A minibinder variant series against ribonuclease HII

The target was ribonuclease HII from Bacteroidota, an enzyme that cleaves RNA in RNA–DNA hybrids. All structures and binding outcomes here were computed, not measured.

Target sequence: MRSLPEGVEAGCDEAGRGCLAGPVFAAAVCLPVGFSHPLVRDSKQLSPTAREQARALIERCAIAWRVCRVDPRVIDAINILQASVLAMQMAVDGLPIRPDLVLVDGNYFRPFGGYTYRCEVKGDGRFLSVAAASILAKTHRDAFMEQLAAEYPGYGWGQNKGYPTAAHQQAIAERGVTPWHRLSFGRSGDTM

Starting minibinder, 63 residues: HLSPAEAAYARFMIVLAAIMRQMKDAKERGDKDTFDWAFMFFKKVVKAFGVEEMYDKLRAYLQ

Modelled complex:
Amino acid sequence: MRSLPEGVEAGCDEAGRGCLAGPVFAAAVCLPVGFSHPLVRDSKQLSPTAREQARALIERCAIAWRVCRVDPRVIDAINILQASVLAMQMAVDGLPIRPDLVLVDGNYFRPFGGYTYRCEVKGDGRFLSVAAASILAKTHRDAFMEQLAAEYPGYGWGQNKGYPTAAHQQAIAERGVTPWHRLSFGRSGDTM
Amino acid sequence: HLSPAEAAYARFMIVLAAIMRQMKDAKERGDKDTFDWAFMFFKKVVKAFGVEEMYDKLRAYLQ
């Protein structure tokens, strides 16, 4: 579904809000009027291979897109809700064109820059632009966590992407935290 | 290429600039509530990173 019949509609979503480690990522995506593709749908319903195919398609076909992140030290300073909102604001403001309407996944956002916006709960399952943003946020964050896994191999980040799996929590208990851990989340090492 | 520390600082400065831009936009619109909200985050981030000199940059940016 598309909310604006014409004009520039941006969809916005974040990824990684629930993780013990790594940044929260956000994306903003503007799709052409009339755009439709089976792979542009709720990112959680796509296989990893299909999600990467969808990423490539979105980056080729979108009118505009932007991905931004907010790192753990800022998350710790302002909390995860506000860091997620900030990442989304940065993604929208960083678009190379100005949207006429911003659709934000979820139920909380803060107005800025004179943008017209609307929060849409489960918007990534209902609006193509939000689904596209969900795919970009997820795929870009997953790639970042894979790079970090090479730098910090003992935490299982290649598989768990920073989420609180048993293996991840056990690695924290055994090895301590890294600079990429969100110390405010209460699953940090022995210094909590 | 940037070192990890330089890359972290550059990333932090992007975030701080985004907060400052929100304050300037809110001030220009007369939206005091949004300004105070964004200023609260500015203060928290500045304290967490130990960069109190950024208050001077904010003052200059806002006039």
């Amino acid at each position: 579904m598309r909310s604006l019949p014409e004009g520039v509609e941006a969809g916005c979503d974040e990824a990684g809000r629930g993780c013990l480690a790594g940044p929260v990522f956000a994306a903003a995506v503007c799709l052409p009027v009339g755009f439709s593709h089976p792979l542009v749908r709720d990112s959680k319903q796509l296989s990893p291979t299909a999600r990467e195919q969808a990423r490539a398609l979105i980056e080729r076909c979108a009118i505009a897109w932007r991905v931004c992140r907010v790192d753990p030290r800022v998350i710790d300073a302002i909390n995860i809700l506000q860091a997620s909102v900030l990442a989304m604001q940065m993604a929208v403001d960083g678009l190379p064109i100005r949207p006429d309407l911003v659709l934000v996944d979820g139920n909380y956002f803060r107005p800025f820059g004179g943008y017209t916006y609307r929060c849409e709960v489960k918007g990534d399952g209902r609006f193509l632009s939000v689904a596209a943003a969900s795919i970009l946020a997820k795929t870009h964050r997953d790639a970042f966590m894979e790079q970090l896994a090479a730098e910090y191999p003992g935490y299982g980040w290649g598989q768990n992407k920073g989420y609180p799996t048993a293996a991840h929590q056990q690695a924290i208990a055994e090895r301590g935290v890294t600079p990429w851990h969100r110390l405010s989340f209460g699953r940090s090492g022995d210094t909590m | 290429h940037l070192s990890p520390a330089e890359a972290a600082y550059a990333r932090f400065m992007i975030v701080l600039a985004a907060i400052m831009r929100q304050m300037k936009d809110a001030k220009e619109r007369g939206d005091k509530d949004t300004f105070d909200w964004a200023f609260m985050f500015f203060k928290k981030v500045v304290k967490a990173f130990g960069v109190e000199e950024m208050y001077d940059k904010l003052r200059a940016y806002l006039q």

The site centered on a hydrophobic helical patch formed by target Val74, Ile78, Leu86 and Met90, bordered by Arg69, Asp71, Arg73, Asp93 and the loop from Arg110 to Gly114. The binder met it with two helices. Each step mutated the parent, meaning the best design up to that point.

Step 1. Val45Tyr changed a helix 2 residue that only grazed target Val74, Ala77 and Ile78. Per the model, the mutation probably lowered affinity sharply, and it was dropped. The variant could not be placed reliably on the target, perhaps because the ring needed more room than valine had occupied.

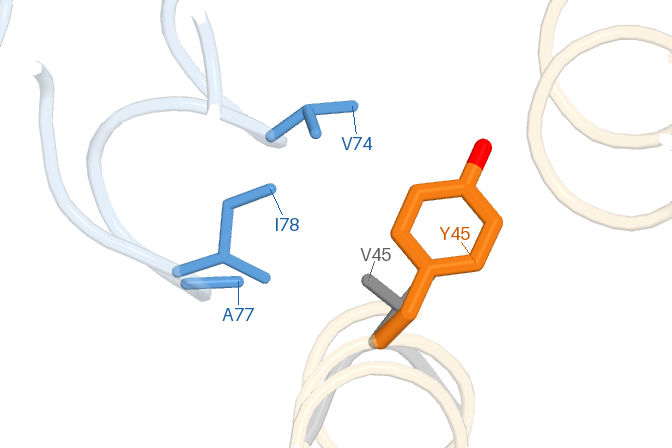
Val45Tyr, with the old side chain in gray, the new one in orange, and target Val74, Ala77 and Ile78 in blue. The close-ups each come from a single predicted structure, whose polar contacts are dashed; the text follows the consensus of the predictions, so the two can differ.

Step 2. Arg11Asn and Trp37His were made together. On helix 1, Arg11 had lain against the like-charged target Arg69; on helix 2, Trp37 had rested on target Arg110. The predicted effect on binding was a large improvement, and this variant became the parent. Asn11 hydrogen-bonded to the backbone of target Arg69 and Asp71, and His37 added a hydrogen bond to Arg110. The backbone of binder Ala7 gained a bond to Arg69, while binder Asp25 lost one to target Gly113. Less repulsion and better polar pairing likely helped, but neither mutation could be credited alone.

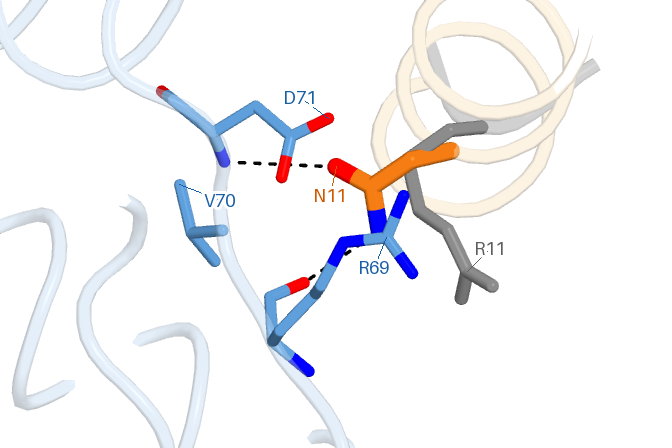
Arg11Asn beside target Arg69, Val70 and Asp71.

Step 3. Pro4Trp and Phe49Glu altered a helix 1 proline touching target Glu151 and Trp180, and a helix 2 ring touching target Arg73 and Val74. The pair was evaluated for binding, and the computed call was neutral, so neither was kept. Trp4 additionally reached target Phe144, Gln147 and Leu148; Glu49 formed a salt bridge with Arg73 but left Val74. Gains and losses may have cancelled.

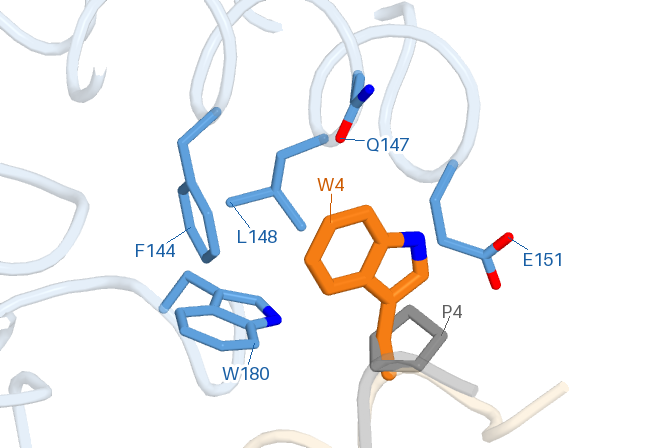
Pro4Trp with target Phe144, Gln147, Leu148, Glu151 and Trp180.

Step 4. Ile19Val shortened a helix 1 side chain resting on target Leu86. In the model, the variant seemed to bind about as strongly as the parent, which was retained. Val19 still reached Leu86, suggesting that isoleucine's extra carbon added little. Binder Ala7 lost its bond to target Arg69 without evident cost.

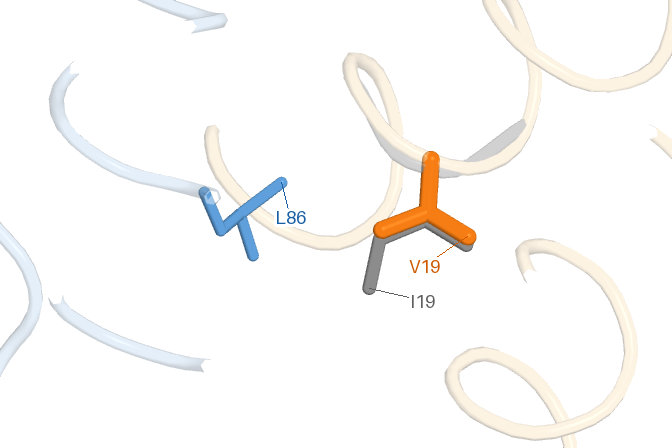
Ile19Val next to target Leu86.

Step 5. The Asn11His variant was built from the parent, replacing the amide bonded to the backbone of target Arg69 and Asp71. It was predicted to be neither a stronger nor a weaker binder and was set aside. His11 kept only the Asp71 bond but lay against Arg69, Val70 and Asp71, which may have compensated. Elsewhere, binder Asp25 met target Gly113, while binder Ala7 and Lys44 lost contacts.

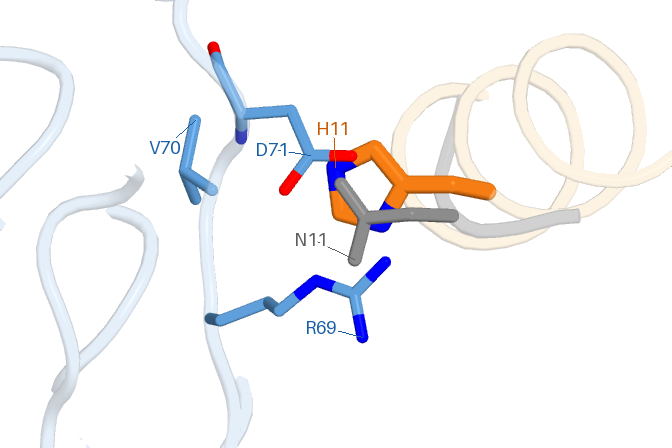
Asn11His with target Arg69, Val70 and Asp71.

Step 6. Ile19Leu moved the branch point of the side chain touching target Leu86. Per the model, it probably boosted affinity, and it was carried forward. Leu19 had the same partner, so the contacts did not explain the gain. Isoleucine and valine both branch next to the backbone; leucine may have suited the helix, or the shape of the patch, better than either.

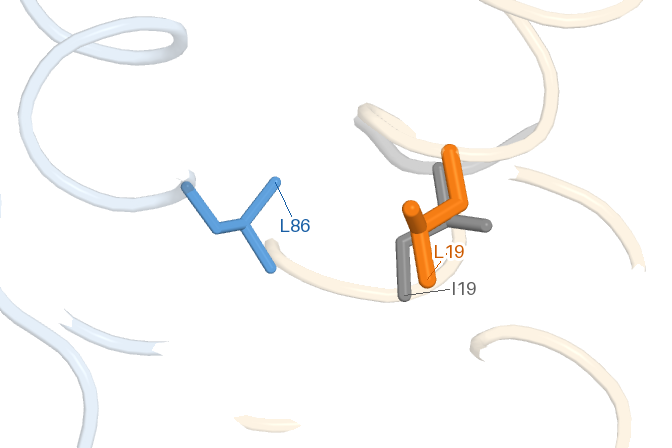
Ile19Leu beside target Leu86.

Step 7. His37Tyr enlarged the helix 2 ring lying against target Arg110. Its computed effect on binding, judged against the parent, was neutral, and histidine stayed. Tyr37 also lay against Arg110, suggesting that either ring offered the arginine an adequate surface.

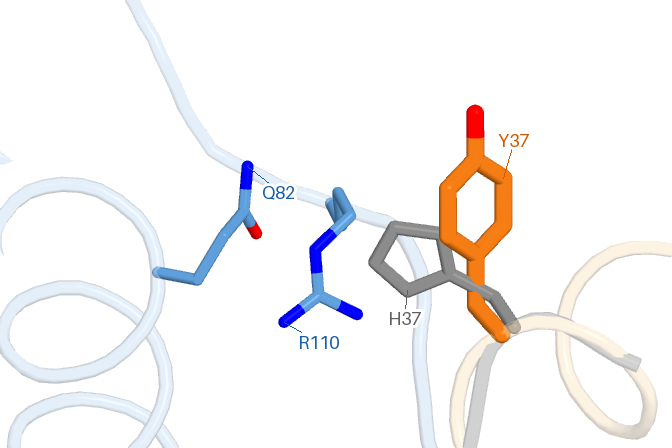
His37Tyr with target Gln82 and Arg110.

Step 8. Phe12Ala removed a helix 1 ring that had only brushed target Val74. The predicted call on binding was favorable, and the variant became the parent. Ala12 remained marginal, but binder Pro4, Ala7 and Val15 gained contacts with target Pro179, Trp180 and Leu86, respectively. Losing the rigid ring may have let the helix settle more closely.

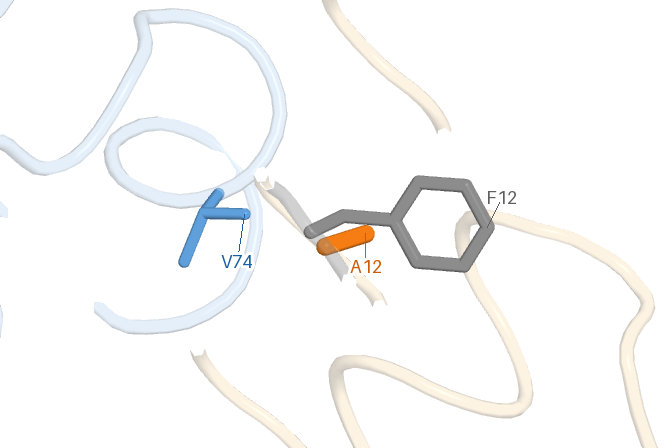
Phe12Ala near target Val74.

Step 9. Ala17Arg put a long, charged side chain at a helix 1 position with no lasting target contact. The modelled variant seemed to bind about as strongly as the parent and was not kept. Arg17 found no consistent partner either, probably because it lay outside the interface.

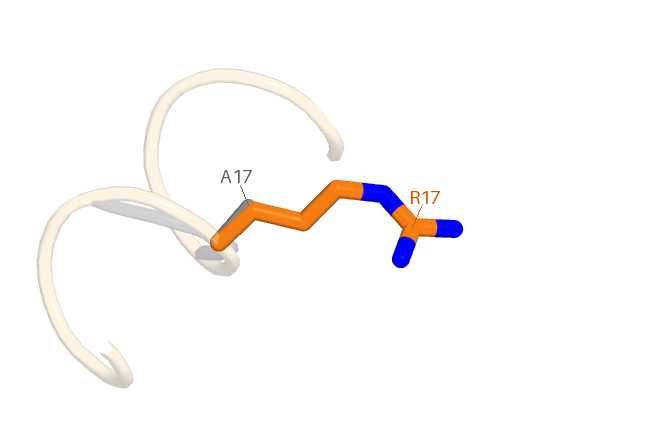
Ala17Arg, with no target residue close enough to be drawn.

Step 10. The Pro4Ser variant changed the residue near the start of helix 1 that now touched target Pro179. Its predicted binding was neither stronger nor weaker, so proline stayed. Ser4 kept that contact, suggesting that this edge did not depend on the proline ring.

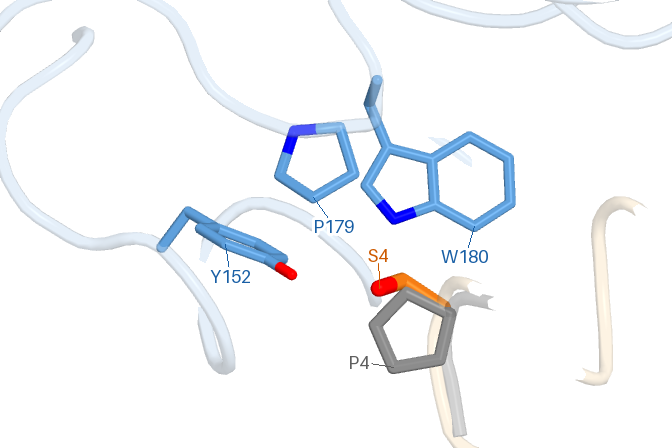
Pro4Ser with target Tyr152, Pro179 and Trp180.

Step 11. Val15Tyr and Leu19Val were combined on helix 1. Val15 had nestled among target Val74, Leu86 and Met90, and Leu19 against Leu86. Per the model, the pair probably lowered affinity greatly, and both were dropped. Tyr15 left Leu86 and hydrogen-bonded to target Arg69 and Asp71, while binder Asn11 lost both its bonds there and Val19 scarcely reached Leu86. The tyrosine may have crowded the patch and displaced Asn11, although its share of the loss was not isolated.

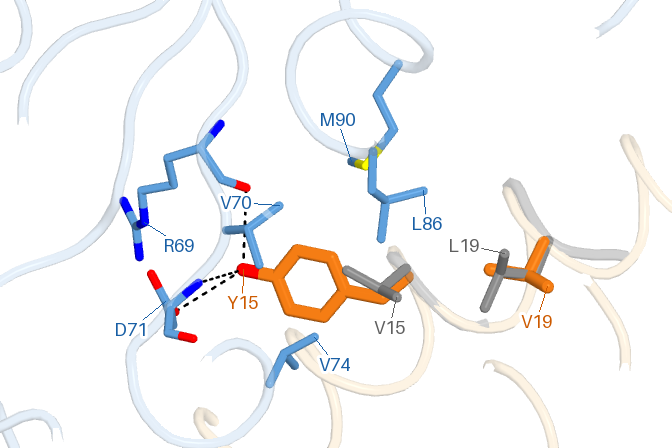
Val15Tyr and Leu19Val with target Arg69, Val70, Asp71, Val74, Leu86 and Met90.

Step 12. Arg29Asn removed a helix 1 charge that sat near target Arg98, on a side chain touching target Gly114. The predicted effect on binding was neutral, and the parent stood. Asn29 made no persistent target contact, so any relief from repulsion may have been offset by lost packing.

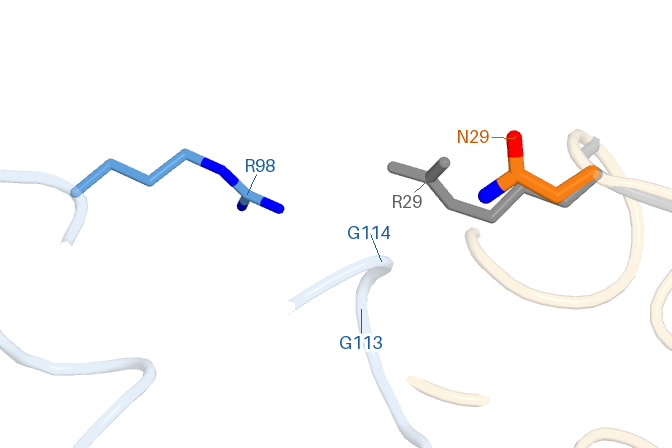
Arg29Asn near target Arg98, Gly113 and Gly114.

Step 13. Thr34Ile and Ala48Gly were paired on helix 2. Thr34 had skimmed target Pro111 and Phe112, and the Ala48 backbone had hydrogen-bonded to target Arg73. The computed call on binding was neutral, and neither was adopted. Ile34 settled against both loop residues, Gly48 kept the backbone bond, and binder Lys44 touched target Ile78. The added packing may have been minor, or offset by glycine loosening the helix.

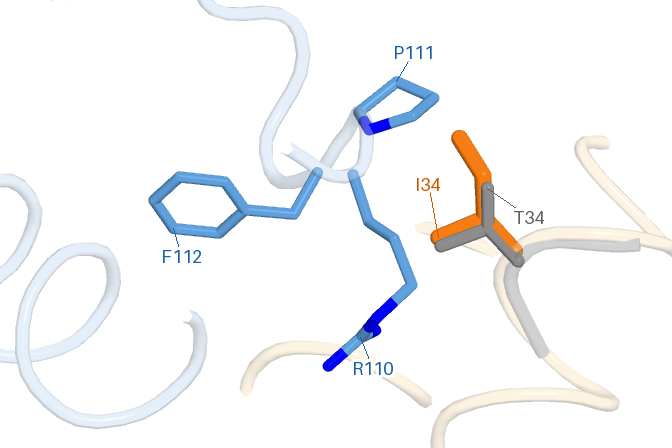
Thr34Ile beside target Arg110, Pro111 and Phe112.

Step 14. Ala7Glu added a negative charge where helix 1 touched target Trp180. In the model, the variant seemed to bind about as strongly as the parent, so alanine stayed. Glu7 kept that contact and formed a salt bridge with target Arg69, but also approached target Asp71. Attraction and repulsion plausibly balanced.

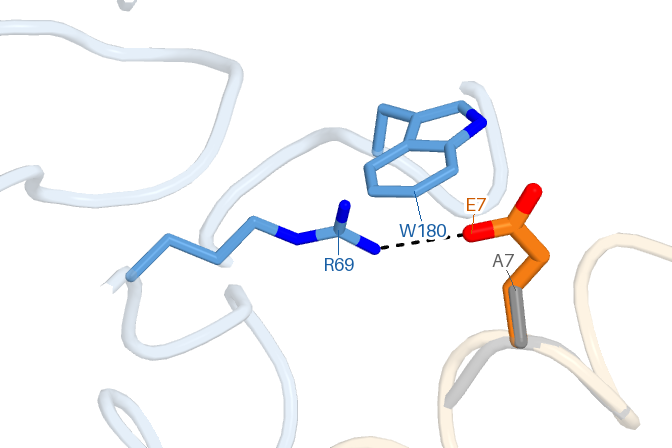
Ala7Glu with target Arg69 and Trp180.

Step 15. The Asp25Gln variant replaced a helix 1 carboxylate that touched target Gly113 and hydrogen-bonded to its backbone. It was predicted to bind neither more nor less strongly and was left behind. Gln25 kept the contact without the bond, binder Arg21 leaned on target Asp93, and binder Arg29 moved away from target Arg98 to touch Gly113. These adjustments may have covered the loss.

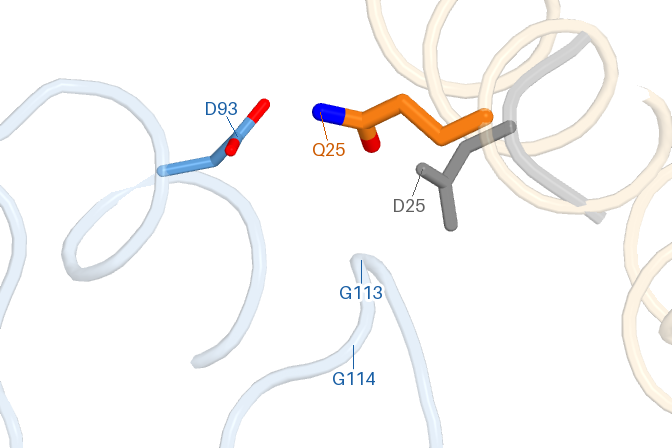
Asp25Gln with target Asp93, Gly113 and Gly114.

Step 16. Asn11His was made again, now with Leu19 and Ala12 present. Asn11 had still been bonded to the backbone of target Arg69 and Asp71. Per the model, the mutation probably did not alter affinity, and asparagine stayed. His11 again kept the Asp71 bond and lay across Arg69, Val70 and Asp71, perhaps making up for contacts that binder Val15 lost with target Leu86 and Met90.

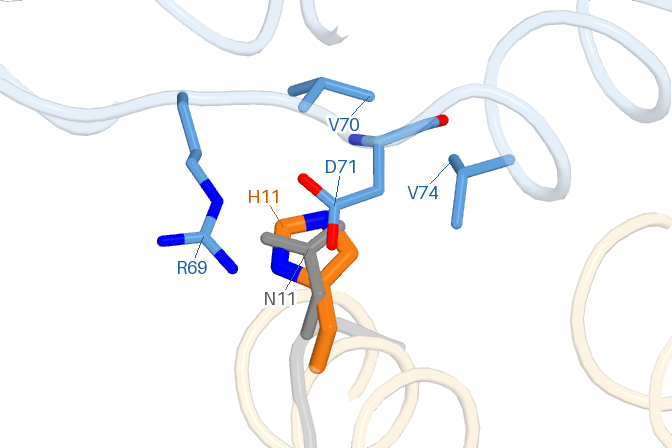
Asn11His beside target Arg69, Val70, Asp71 and Val74.

Step 17. Ala12Met lengthened the helix 1 residue that just brushed target Val74. Its modelled effect on binding was neutral, and the parent was unchanged. Met12 made no closer contact. Since a long, flexible chain was tolerated, phenylalanine's drawback was more likely its broad, rigid ring than its length.

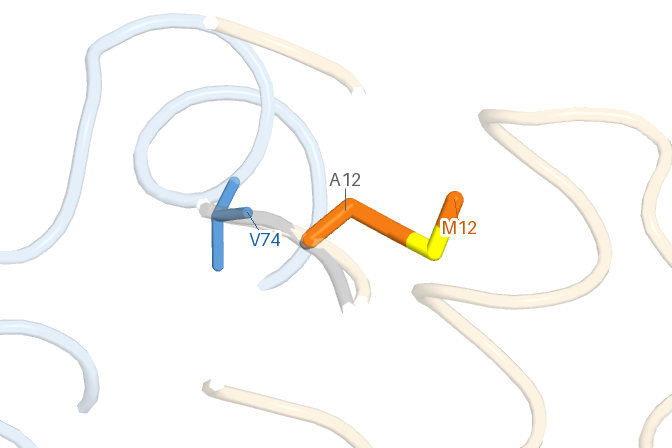
Ala12Met near target Val74.

Step 18. Thr34Asp placed a charge where helix 2 lightly met target Pro111 and Phe112. It was evaluated for binding, the predicted call was unfavorable, and threonine stayed. Asp34 grazed only Pro111, and binder Arg29 withdrew from target Gly114 and Arg98. Burying a carboxylate even partly beside nonpolar residues may have carried a cost that threonine and isoleucine avoided.

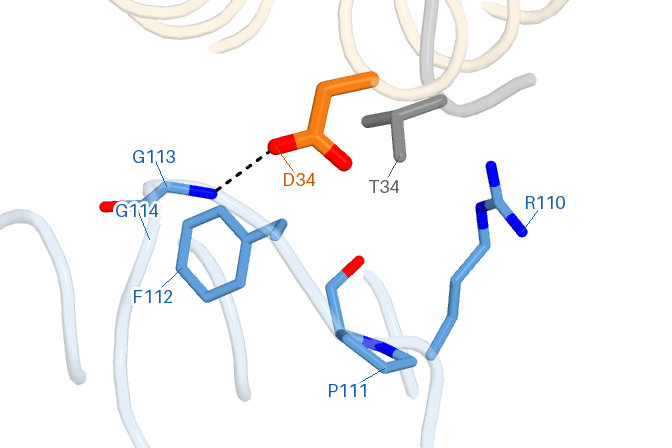
Thr34Asp beside the target loop from Arg110 to Gly114.

The best design was the step 8 variant, carrying Arg11Asn, Phe12Ala, Ile19Leu and Trp37His. It was predicted to bind far more strongly than the start, with a confidently modelled interface.

Final sequence: HLSPAEAAYANAMIVLAALMRQMKDAKERGDKDTFDHAFMFFKKVVKAFGVEEMYDKLRAYLQ

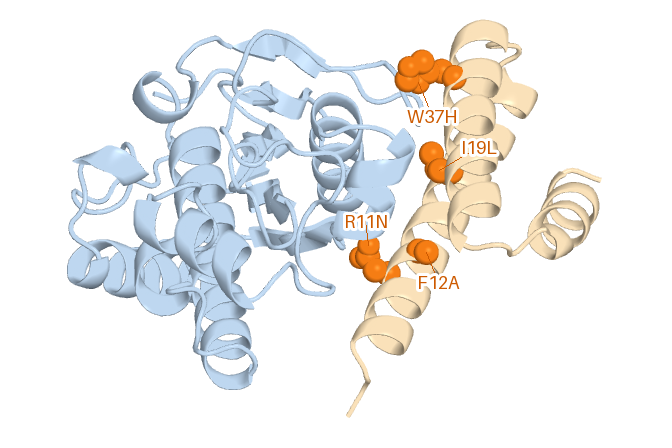
The final complex, with the target in pale blue, the binder in pale orange, and side chains that differ from the start as orange spheres.

The predictions favored a closely fitted hydrophobic center. Binder Val15, Ala18 and Leu19 covered target Val74, Leu86 and Met90, with leucine preferred at 19. Binder Phe41 lay on target Ile78 and Gln82, and binder Phe49 on target Arg73 and Val74.

Around that center, they favored a neutral hydrogen-bonding residue at 11, asparagine or histidine, facing the target backbone near Asp71, together with histidine or tyrosine at 37 against target Arg110. Binder Arg21 and Asp33 formed salt bridges with target Asp93 and Arg110, and binder Gln22 hydrogen-bonded to target Gln89, though these three were never varied. Alanine or methionine suited position 12, while the mutations at 4, 7, 17, 25 and 29 brought no predicted gain.

The predictions argued against tyrosine at 45, phenylalanine at 12 and aspartate at 34. On the weaker evidence of paired mutations, they also disfavored arginine at 11, next to target Arg69, and tyrosine at 15 combined with valine at 19.